Antibody variants against the sulfurtransferase TusA

This site on the bacterial sulfurtransferase TusA posed a mixed chemical problem. A hydrophobic patch, formed by a loop and neighbouring helices, lay among lysines and aspartates, so an antibody Fv had to cover nonpolar surface while accommodating charges of both signs. All structures and binding outcomes here were computed from models rather than measured.

Target sequence: MKIDQTIDIEKEHRSMKIDQTIDCIGVFCPMPIIKTKLALDVMKSGEVLEILADDAGFEKDLPAWCSSSGEKFIEIKKEGSTIKGYVMKK

Starting antibody: VH: EVQLVQSGAEVKKPGESLKISCKGSGYSFARYAIGWVRQMPGKGLEWMGIIDPELGLTRYSPSFQGQVTISADKSISTAYLQWSSLKASDTAMYYCARIGVEEELFEVIDYWGQGTLVTVSS VL: QSVLTQPPSVSGAPGQRVTISCTGSSSNIGAGLDVHWYQQLPGTAPKLLIYGNNKRPSGVPDRFSGSKSGTSASLAITGLQSEDEADYYCQSDDKSVGWTVFGGGTKLTVL

A model of the two together, with the target as the first chain:
Amino acid sequence: MKIDQTIDIEKEHRSMKIDQTIDCIGVFCPMPIIKTKLALDVMKSGEVLEILADDAGFEKDLPAWCSSSGEKFIEIKKEGSTIKGYVMKK
Amino acid sequence: EVQLVQSGAEVKKPGESLKISCKGSGYSFARYAIGWVRQMPGKGLEWMGIIDPELGLTRYSPSFQGQVTISADKSISTAYLQWSSLKASDTAMYYCARIGVEEELFEVIDYWGQGTLVTVSS
Amino acid sequence: QSVLTQPPSVSGAPGQRVTISCTGSSSNIGAGLDVHWYQQLPGTAPKLLIYGNNKRPSGVPDRFSGSKSGTSASLAITGLQSEDEADYYCQSDDKSVGWTVFGGGTKLTVL
């Protein structure tokens, strides 16, 4: 009984560690992607970058850039008008 | 030293095509966006659009969407502004501009090309 | 028609102080977006004069200063000199149009 509850608690505490956050609110395409690229250039392999943006194009541009650059796209979360992108440095 | 060197002045007729260039040197060209700015004779500065040279991602102001093509060839550190069919109203000075990426200079035009004068007349 | 409005011209005598206004709206300066200023000397390309509302790049004298309040920005030039005679442009992003815009420009004449 308690082991199953412990396992569920550990799964709920499994959160992605964010190593760096950059703020691209009010920033228009292509500048959020450029800022992402520059932040990742100084990060270590396996580290996670969080990008905050509100330009609608960012939602499409970030996965596309990750696919072409070889950086690992993790996910996008939307919170109101804010788009939160997550990328792991390869 | 960062430099943006533009191609020389052009005299063209209406209906002709044109591609002008902006070559960046003294920095990692593909890391910075390049913008284009029009200045009609005796007038102010007008933002035309921007390109990320690494991916070719572009954004145009509405006045220029569909009117010009912005492109880049990162292998030769060069951005381009192109018309398929020039009009007399395209007569202007055209500047390329490097968009800063340092934290305090982010989105700021930190270097300008010398300009390319385009004259379109019969 | 400029989204950012500047007076077409201003003038001053050597040694005086002049200001150049840049009037925006709630979609640009009033949204908290930064204002940058460029100086264009006669016959030359523009150059960066003020960035981030009030910061000077290296080589720009401290007699040039910028400020922002509400929906407007201002460039101040003190100790006016003949070499300050130029066109001055403000710039800001605009959320309504979704790109960056320049002001209409201000010609500064030194009398």
């Amino acid at each position: 009984m308690k082991i199953d509850q412990t396992i569920d608690i550990e799964k709920e505490h499994r959160s992605m560690k964010i190593d760096q956050t950059i703020d691209c609110i009010g920033v228009f395409c292509p500048m959020p992607i450029i800022k992402t690229k520059l932040a990742l250039d100084v990060m270590k392999s396996g580290e996670v970058l969080e990008i905050l943006a509100d330009d609608a194009g960012f939602e499409k541009d970030l996965p596309a850039w990750c696919s072409s650059s070889g950086e690992k796209f993790i996910e996008i979360k939307k919170e109101g008008s804010t788009i939160k992108g997550y990328v792991m440095k390869k | 030293e960062v430099q943006l060197v533009q191609s020389g002045a052009e005299v063209k007729k209406p209906g002709e095509s044109l591609k002008i260039s902006c070559k960046g040197s003294g920095y990692s060209f593909a890391r910075y966006a390049i913008g284009w700015v029009r200045q009609m004779p005796g007038k102010g500065l007008e933002w035309m659009g921007i390109i990320d040279p690494e991916l070719g991602l572009t954004r145009y102001s509405p006045s220029f969407q569909g009117q010009v093509t912005i492109s880049a060839d990162k292998s030769i550190s060069t951005a381009y502004l192109q018309w398929s069919s020039l009009k007399a109203s395209d007569t202007a000075m055209y500047y390329c501009a490097r968009i800063g990426v340092e934290e305090e200079l982010f989105e700021v035009i930190d270097y300008w090309g010398q300009g390319t004068l385009v004259t379109v007349s019969s | 028609q400029s989204v950012l409005t500047q007076p077409p011209s201003v003038s001053g005598a050597p040694g005086q102080r002049v200001t150049i206004s840049c009037t925006g709206s709630s979609s640009n300066i009033g949204a908290g977006l930064d204002v940058h200023w460029y100086q264009q000397l006669p016959g030359t390309a523009p150059k960066l004069l003020i960035y981030g509302n009030n910061k000077r790049p290296s080589g720009v004298p401290d007699r040039f200063s910028g400020s922002k309040s509400g929906t407007s920005a201002s460039l101040a030039i003190t100790g006016l000199q003949s070499e300050d005679e130029a066109d001055y442009y403000c710039q800001s992003d605009d959320k309504s149009v979704g790109w960056t815009v320049f002001g209409g420009g201000t010609k500064l004449t030194v009398l």

Numbering runs sequentially along each chain, not by an antibody scheme. In the starting model, heavy-chain CDR-H2 covered target Pro30, Ile34 and Trp65 and formed salt bridges with Lys37 and Asp55. CDR-H3 lay over target Val27, Met31, Lys35 and Leu38, while light-chain CDR-L3 met target Phe28 and Asp54.

In the first trial, light-chain Asp93→Asn improved predicted binding. Both side chains rested against target Phe28, but the asparagine also hydrogen-bonded to the backbone of target Gly26. An amide can donate a hydrogen bond where a carboxylate cannot, which probably explained the gain, even though heavy-chain Asp52 lost its salt bridge to target Lys37. This variant became the running best.

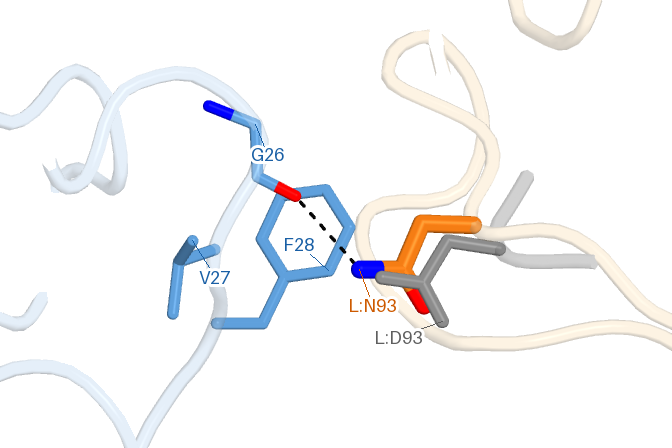
Light-chain Asp93→Asn beside target Gly26, Val27 and Phe28, with the old side chain gray, the new one orange and the target's residues blue. Only one of the repeated predictions is pictured each time, with dashes for its possible hydrogen bonds; the text counts only contacts that most of the models share.

With heavy-chain Ala33→Tyr, the modelled interface deteriorated sharply. The CDR-H1 alanine had only grazed target Pro30, Met31 and Ile34, and the tyrosine variant could not be placed reliably on the target. The alanine may have occupied a gap too narrow for a ring.

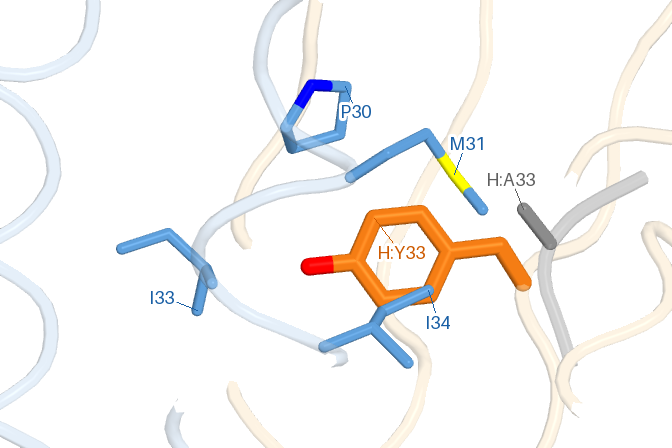
Heavy-chain Ala33→Tyr with target Pro30, Met31, Ile33 and Ile34.

Heavy-chain Ala33→Trp greatly reduced predicted binding. Again no dependable pose emerged, so the new contacts could not be read, but the result was consistent with little room beside target Pro30, Met31 and Ile34. Alanine stayed.

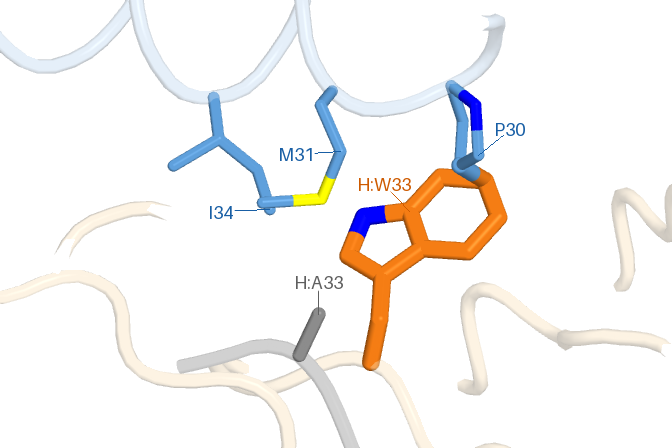
Heavy-chain Ala33→Trp with target Pro30, Met31 and Ile34.

The next trial combined heavy-chain Phe106→Leu + light-chain Asn93→Met, and predicted binding was reduced. Leucine still reached target Val27 and Lys35 but lost the phenylalanine's contact with Met31. Methionine stayed against target Phe28 without the hydrogen bond to Gly26. Either loss could have been responsible, and added heavy-chain contacts with target Lys37 and Leu38 did not compensate.

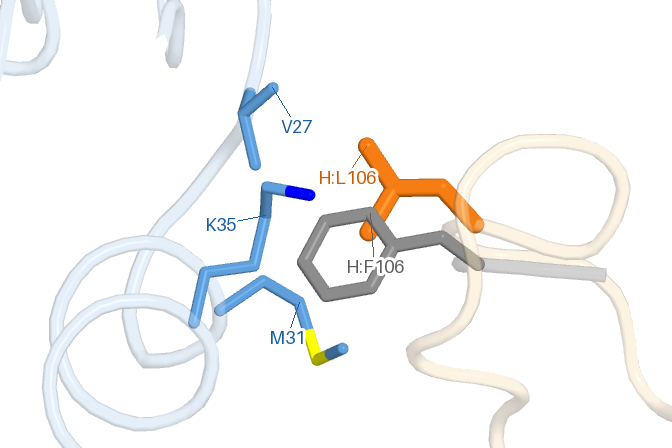
Heavy-chain Phe106→Leu with target Val27, Met31 and Lys35.

After light-chain Asn93→Pro, the modelled interface deteriorated. Proline preserved the contact with target Phe28 but had no donor to offer the Gly26 backbone. This supported the idea that the asparagine's advantage lay in its hydrogen bond.

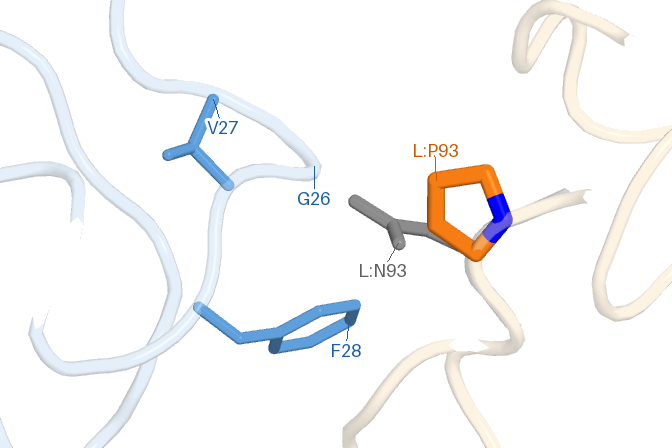
Light-chain Asn93→Pro near target Gly26, Val27 and Phe28.

Heavy-chain Ile50→Val + light-chain Gly98→Asn left predicted binding essentially unchanged. In the running best, the isoleucine touched target Pro30 and Met31, whereas the shorter valine reached only Pro30. The glycine had merely brushed target Phe28, and asparagine settled against that ring and hydrogen-bonded to target Asp55. Other contacts shifted too, including a new hydrogen bond from heavy-chain Glu107 to the target Phe28 backbone. Gains and losses may have cancelled, and neither mutation was kept.

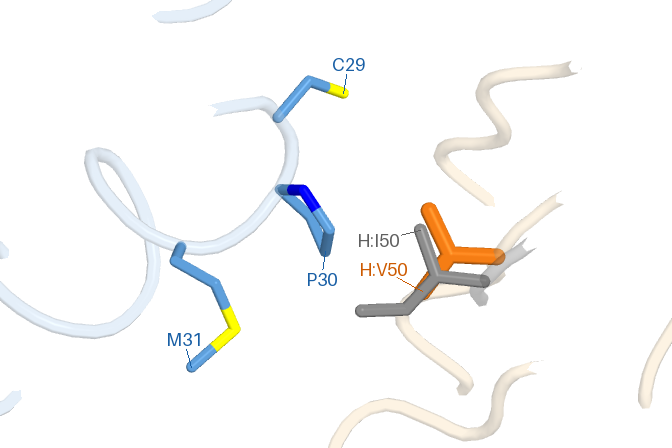
Heavy-chain Ile50→Val with target Cys29, Pro30 and Met31.

Heavy-chain Glu107→Tyr reduced predicted binding. Tyrosine lay against target Val27 and Met31 just as glutamate had, so the contacts did not explain the result. Putting a larger, aromatic residue beside these hydrophobic neighbours brought no benefit.

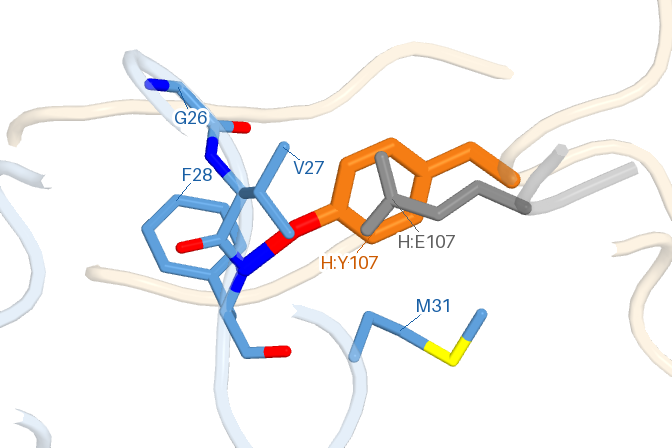
Heavy-chain Glu107→Tyr with target Gly26, Val27, Phe28 and Met31.

When light-chain Asp94→Leu was tried, the modelled interface deteriorated. The aspartate had been only marginally in touch with target Phe28, and leucine made no consistent contact. Next door, however, light-chain Asn93 lost both its hydrogen bond to target Gly26 and its packing against Phe28. The aspartate may therefore have helped indirectly, by holding CDR-L3 in shape.

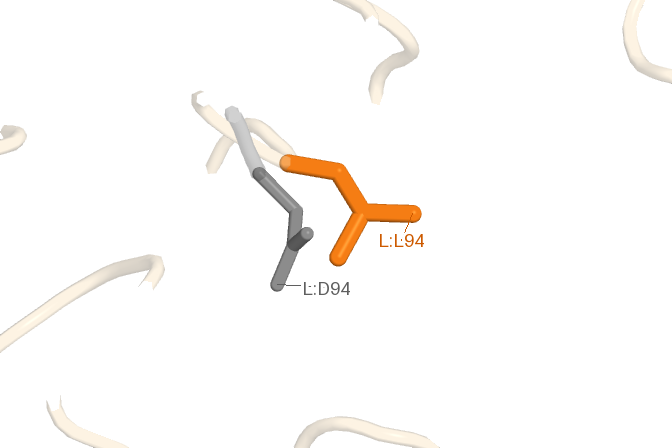
Light-chain Asp94→Leu, with the old binder laid onto the new pose.

For heavy-chain Ile50→Trp + light-chain Asn93→Phe, predicted binding was reduced. Tryptophan retained the contacts with target Pro30 and Met31 and added packing and a backbone hydrogen bond at Cys29. Phenylalanine met target Phe28 but gave up the bond to Gly26. Elsewhere, the heavy chain gained polar contacts with target Lys37 and Trp65, while its Arg59 lost the salt bridge to target Asp55 and CDR-H3 lost some packing. The cost could not be assigned to either mutation alone.

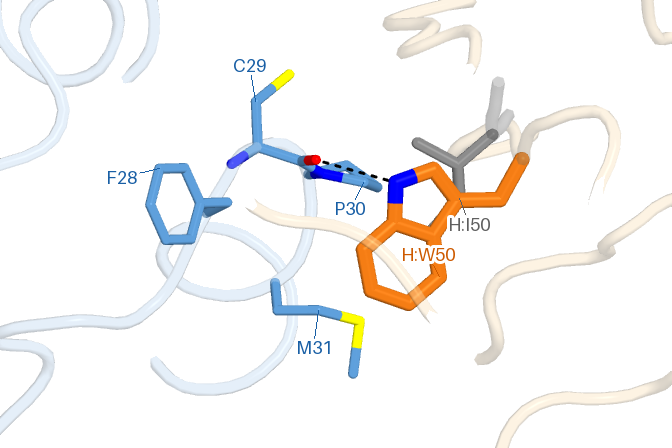
Heavy-chain Ile50→Trp with target Phe28, Cys29, Pro30 and Met31.

Heavy-chain Gly100→Trp made the modelled interface deteriorate severely. The glycine had sat just within reach of target Met31, and the variant gave no trustworthy bound structure. CDR-H3 plausibly needed either glycine's small size or its backbone freedom here.

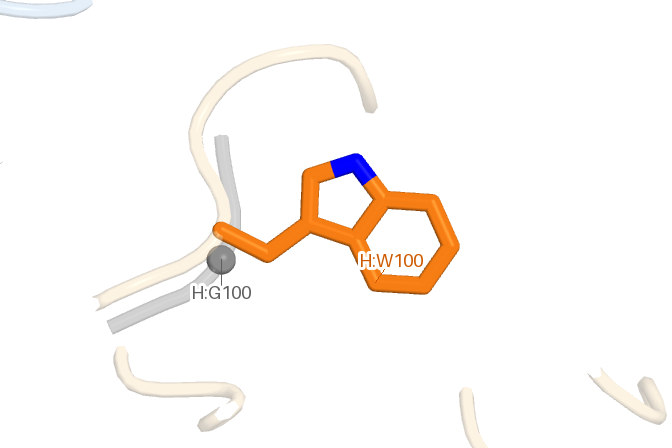
Close-up of heavy-chain Gly100→Trp.

With heavy-chain Glu107→Asp, predicted binding was greatly improved. Glutamate had pressed against target Val27 and Met31, while aspartate, shorter by a methylene, scarcely reached them. No new contact accounted for the gain. Taken with the tyrosine result, it suggested that a short side chain fitted best, perhaps by keeping bulk and polar atoms off the hydrophobic patch. The mutation joined light-chain Asn93 in the running best.

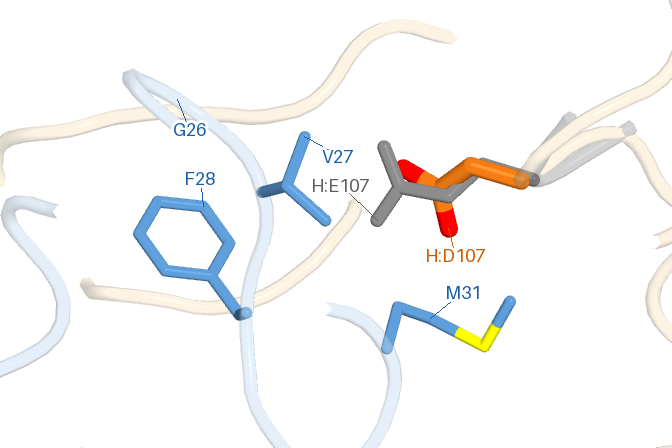
Heavy-chain Glu107→Asp with target Gly26, Val27, Phe28 and Met31.

Heavy-chain Glu54→Asp + Leu55→Phe improved the modelled interface. By this stage the glutamate only skimmed target Lys37, but aspartate formed a salt bridge with it, and heavy-chain Asp52 regained its own bridge to that lysine. Leucine had contacted target Trp65, and the broader phenylalanine extended across Ala64, Trp65 and Ser68. Better charge pairing and fuller coverage of the helix could each have contributed, and both mutations were carried forward.

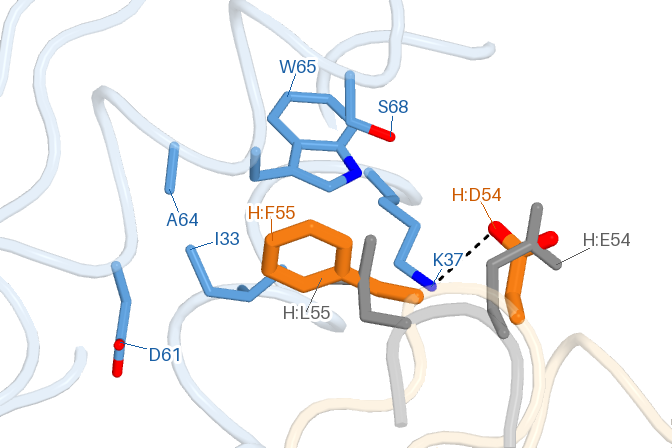
Heavy-chain Glu54→Asp + Leu55→Phe with target Ile33, Lys37, Asp61, Ala64, Trp65 and Ser68.

A trial of heavy-chain Asp54→Phe + light-chain Lys95→Asp reduced predicted binding. Phenylalanine leaned on target Lys37 but could not pair with its charge. The salt bridges from heavy-chain Asp52 to that lysine and from heavy-chain Arg31 to target Asp41 also disappeared. On the light chain, the lysine's bridge to target Asp54 gave way to a close approach of negative charges. Both changes looked electrostatically unfavorable, though their effects were not separated.

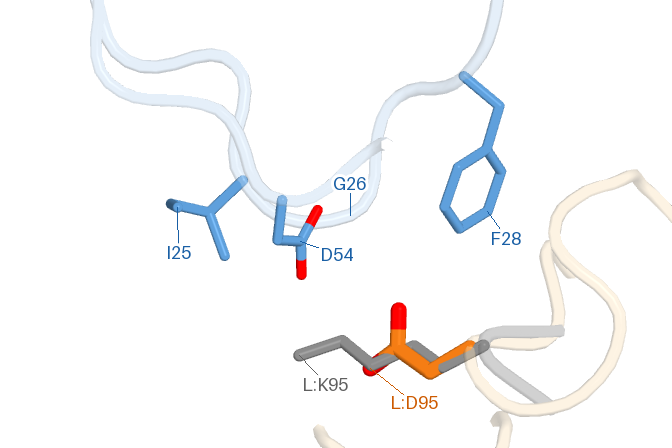
Light-chain Lys95→Asp with target Ile25, Gly26, Phe28 and Asp54.

After light-chain Lys95→Ile, predicted binding was about unchanged. Isoleucine gave up the salt bridge to target Asp54 and made only glancing contact with Phe28. That bridge apparently contributed little, which suggested that the preceding trial had suffered from charge repulsion, the heavy-chain mutation or both. The running best kept its lysine.

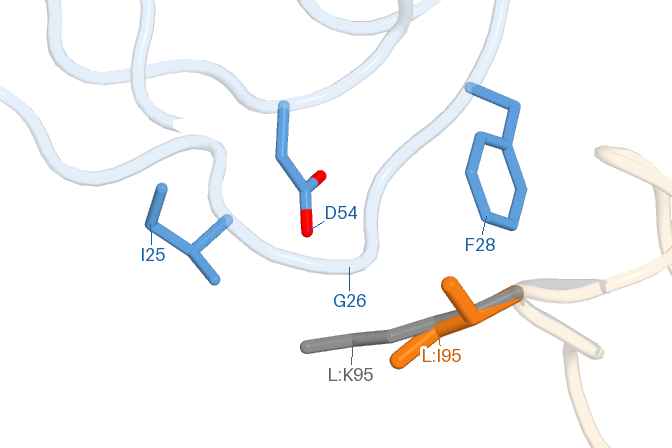
Light-chain Lys95→Ile with target Ile25, Gly26, Phe28 and Asp54.

With heavy-chain Ala33→Ser + Asp54→Tyr, the modelled interface deteriorated. Serine, like alanine, lay at the edge of contact with target Pro30, Met31 and Ile34. Tyrosine lost the salt bridge to target Lys37 and found no stable partner. The bridges made by heavy-chain Arg31 and Asp52 vanished again, as did the contact between heavy-chain Val101 and target Leu38. Removing the aspartate seemed the likelier cause, although a cost from serine could not be excluded.

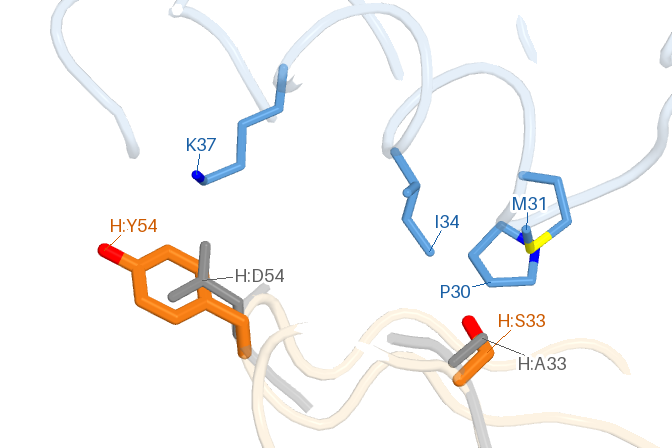
Heavy-chain Ala33→Ser + Asp54→Tyr with target Pro30, Met31, Ile34 and Lys37.

Heavy-chain Arg59→Lys left predicted binding much the same. Lysine preserved the positive charge and the contact with target Cys29 but not the salt bridge to Asp55, so that bridge appeared dispensable. The mutation was not retained.

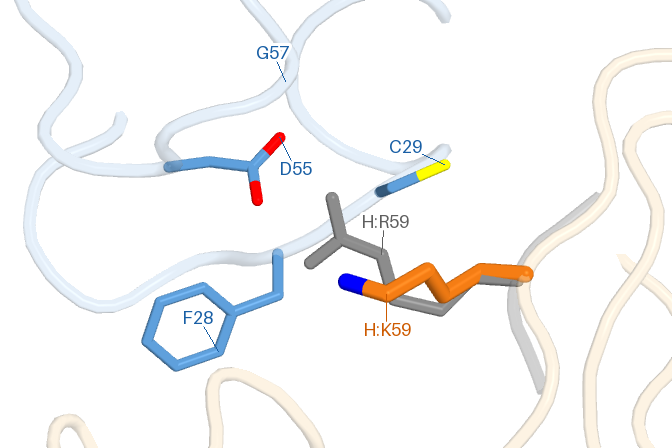
Heavy-chain Arg59→Lys with target Phe28, Cys29, Asp55 and Gly57.

The best design overall carried light-chain Asp93→Asn with heavy-chain Glu54→Asp + Leu55→Phe + Glu107→Asp. Its interface was modelled with confidence, and its predicted binding was greatly improved over the start.

Final antibody: VH: EVQLVQSGAEVKKPGESLKISCKGSGYSFARYAIGWVRQMPGKGLEWMGIIDPDFGLTRYSPSFQGQVTISADKSISTAYLQWSSLKASDTAMYYCARIGVEEELFDVIDYWGQGTLVTVSS VL: QSVLTQPPSVSGAPGQRVTISCTGSSSNIGAGLDVHWYQQLPGTAPKLLIYGNNKRPSGVPDRFSGSKSGTSASLAITGLQSEDEADYYCQSNDKSVGWTVFGGGTKLTVL

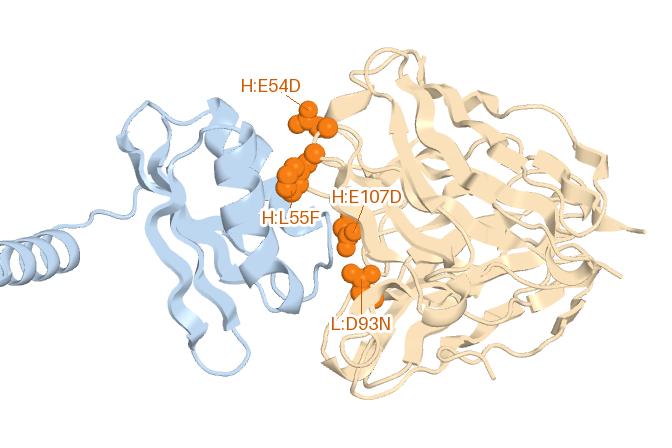
The whole final complex, with the target pale blue, the binder pale orange and the side chains that differ from the start as orange spheres.

The predictions favored a binder that covered target Val27, Pro30, Met31 and Leu38 with nonpolar side chains, here heavy-chain Ile50, Ile99, Val101 and Phe106, with a short aspartate alongside at heavy-chain position 107. At light-chain position 93 they preferred an amide that could bond to the target Gly26 backbone while resting on Phe28. They also favored heavy-chain Asp52 and Asp54 around target Lys37, together with an aromatic ring at heavy-chain position 55 against the target's Trp65 helix. The salt bridges to target Asp54 and Asp55 seemed to matter less. The clearest thing to avoid was a large ring in place of heavy-chain Ala33 or Gly100. The models also disfavored tyrosine at heavy-chain position 107, leucine in place of light-chain Asp94 and, on the evidence of paired mutations only, an aromatic residue at heavy-chain position 54 or an acid facing target Asp54.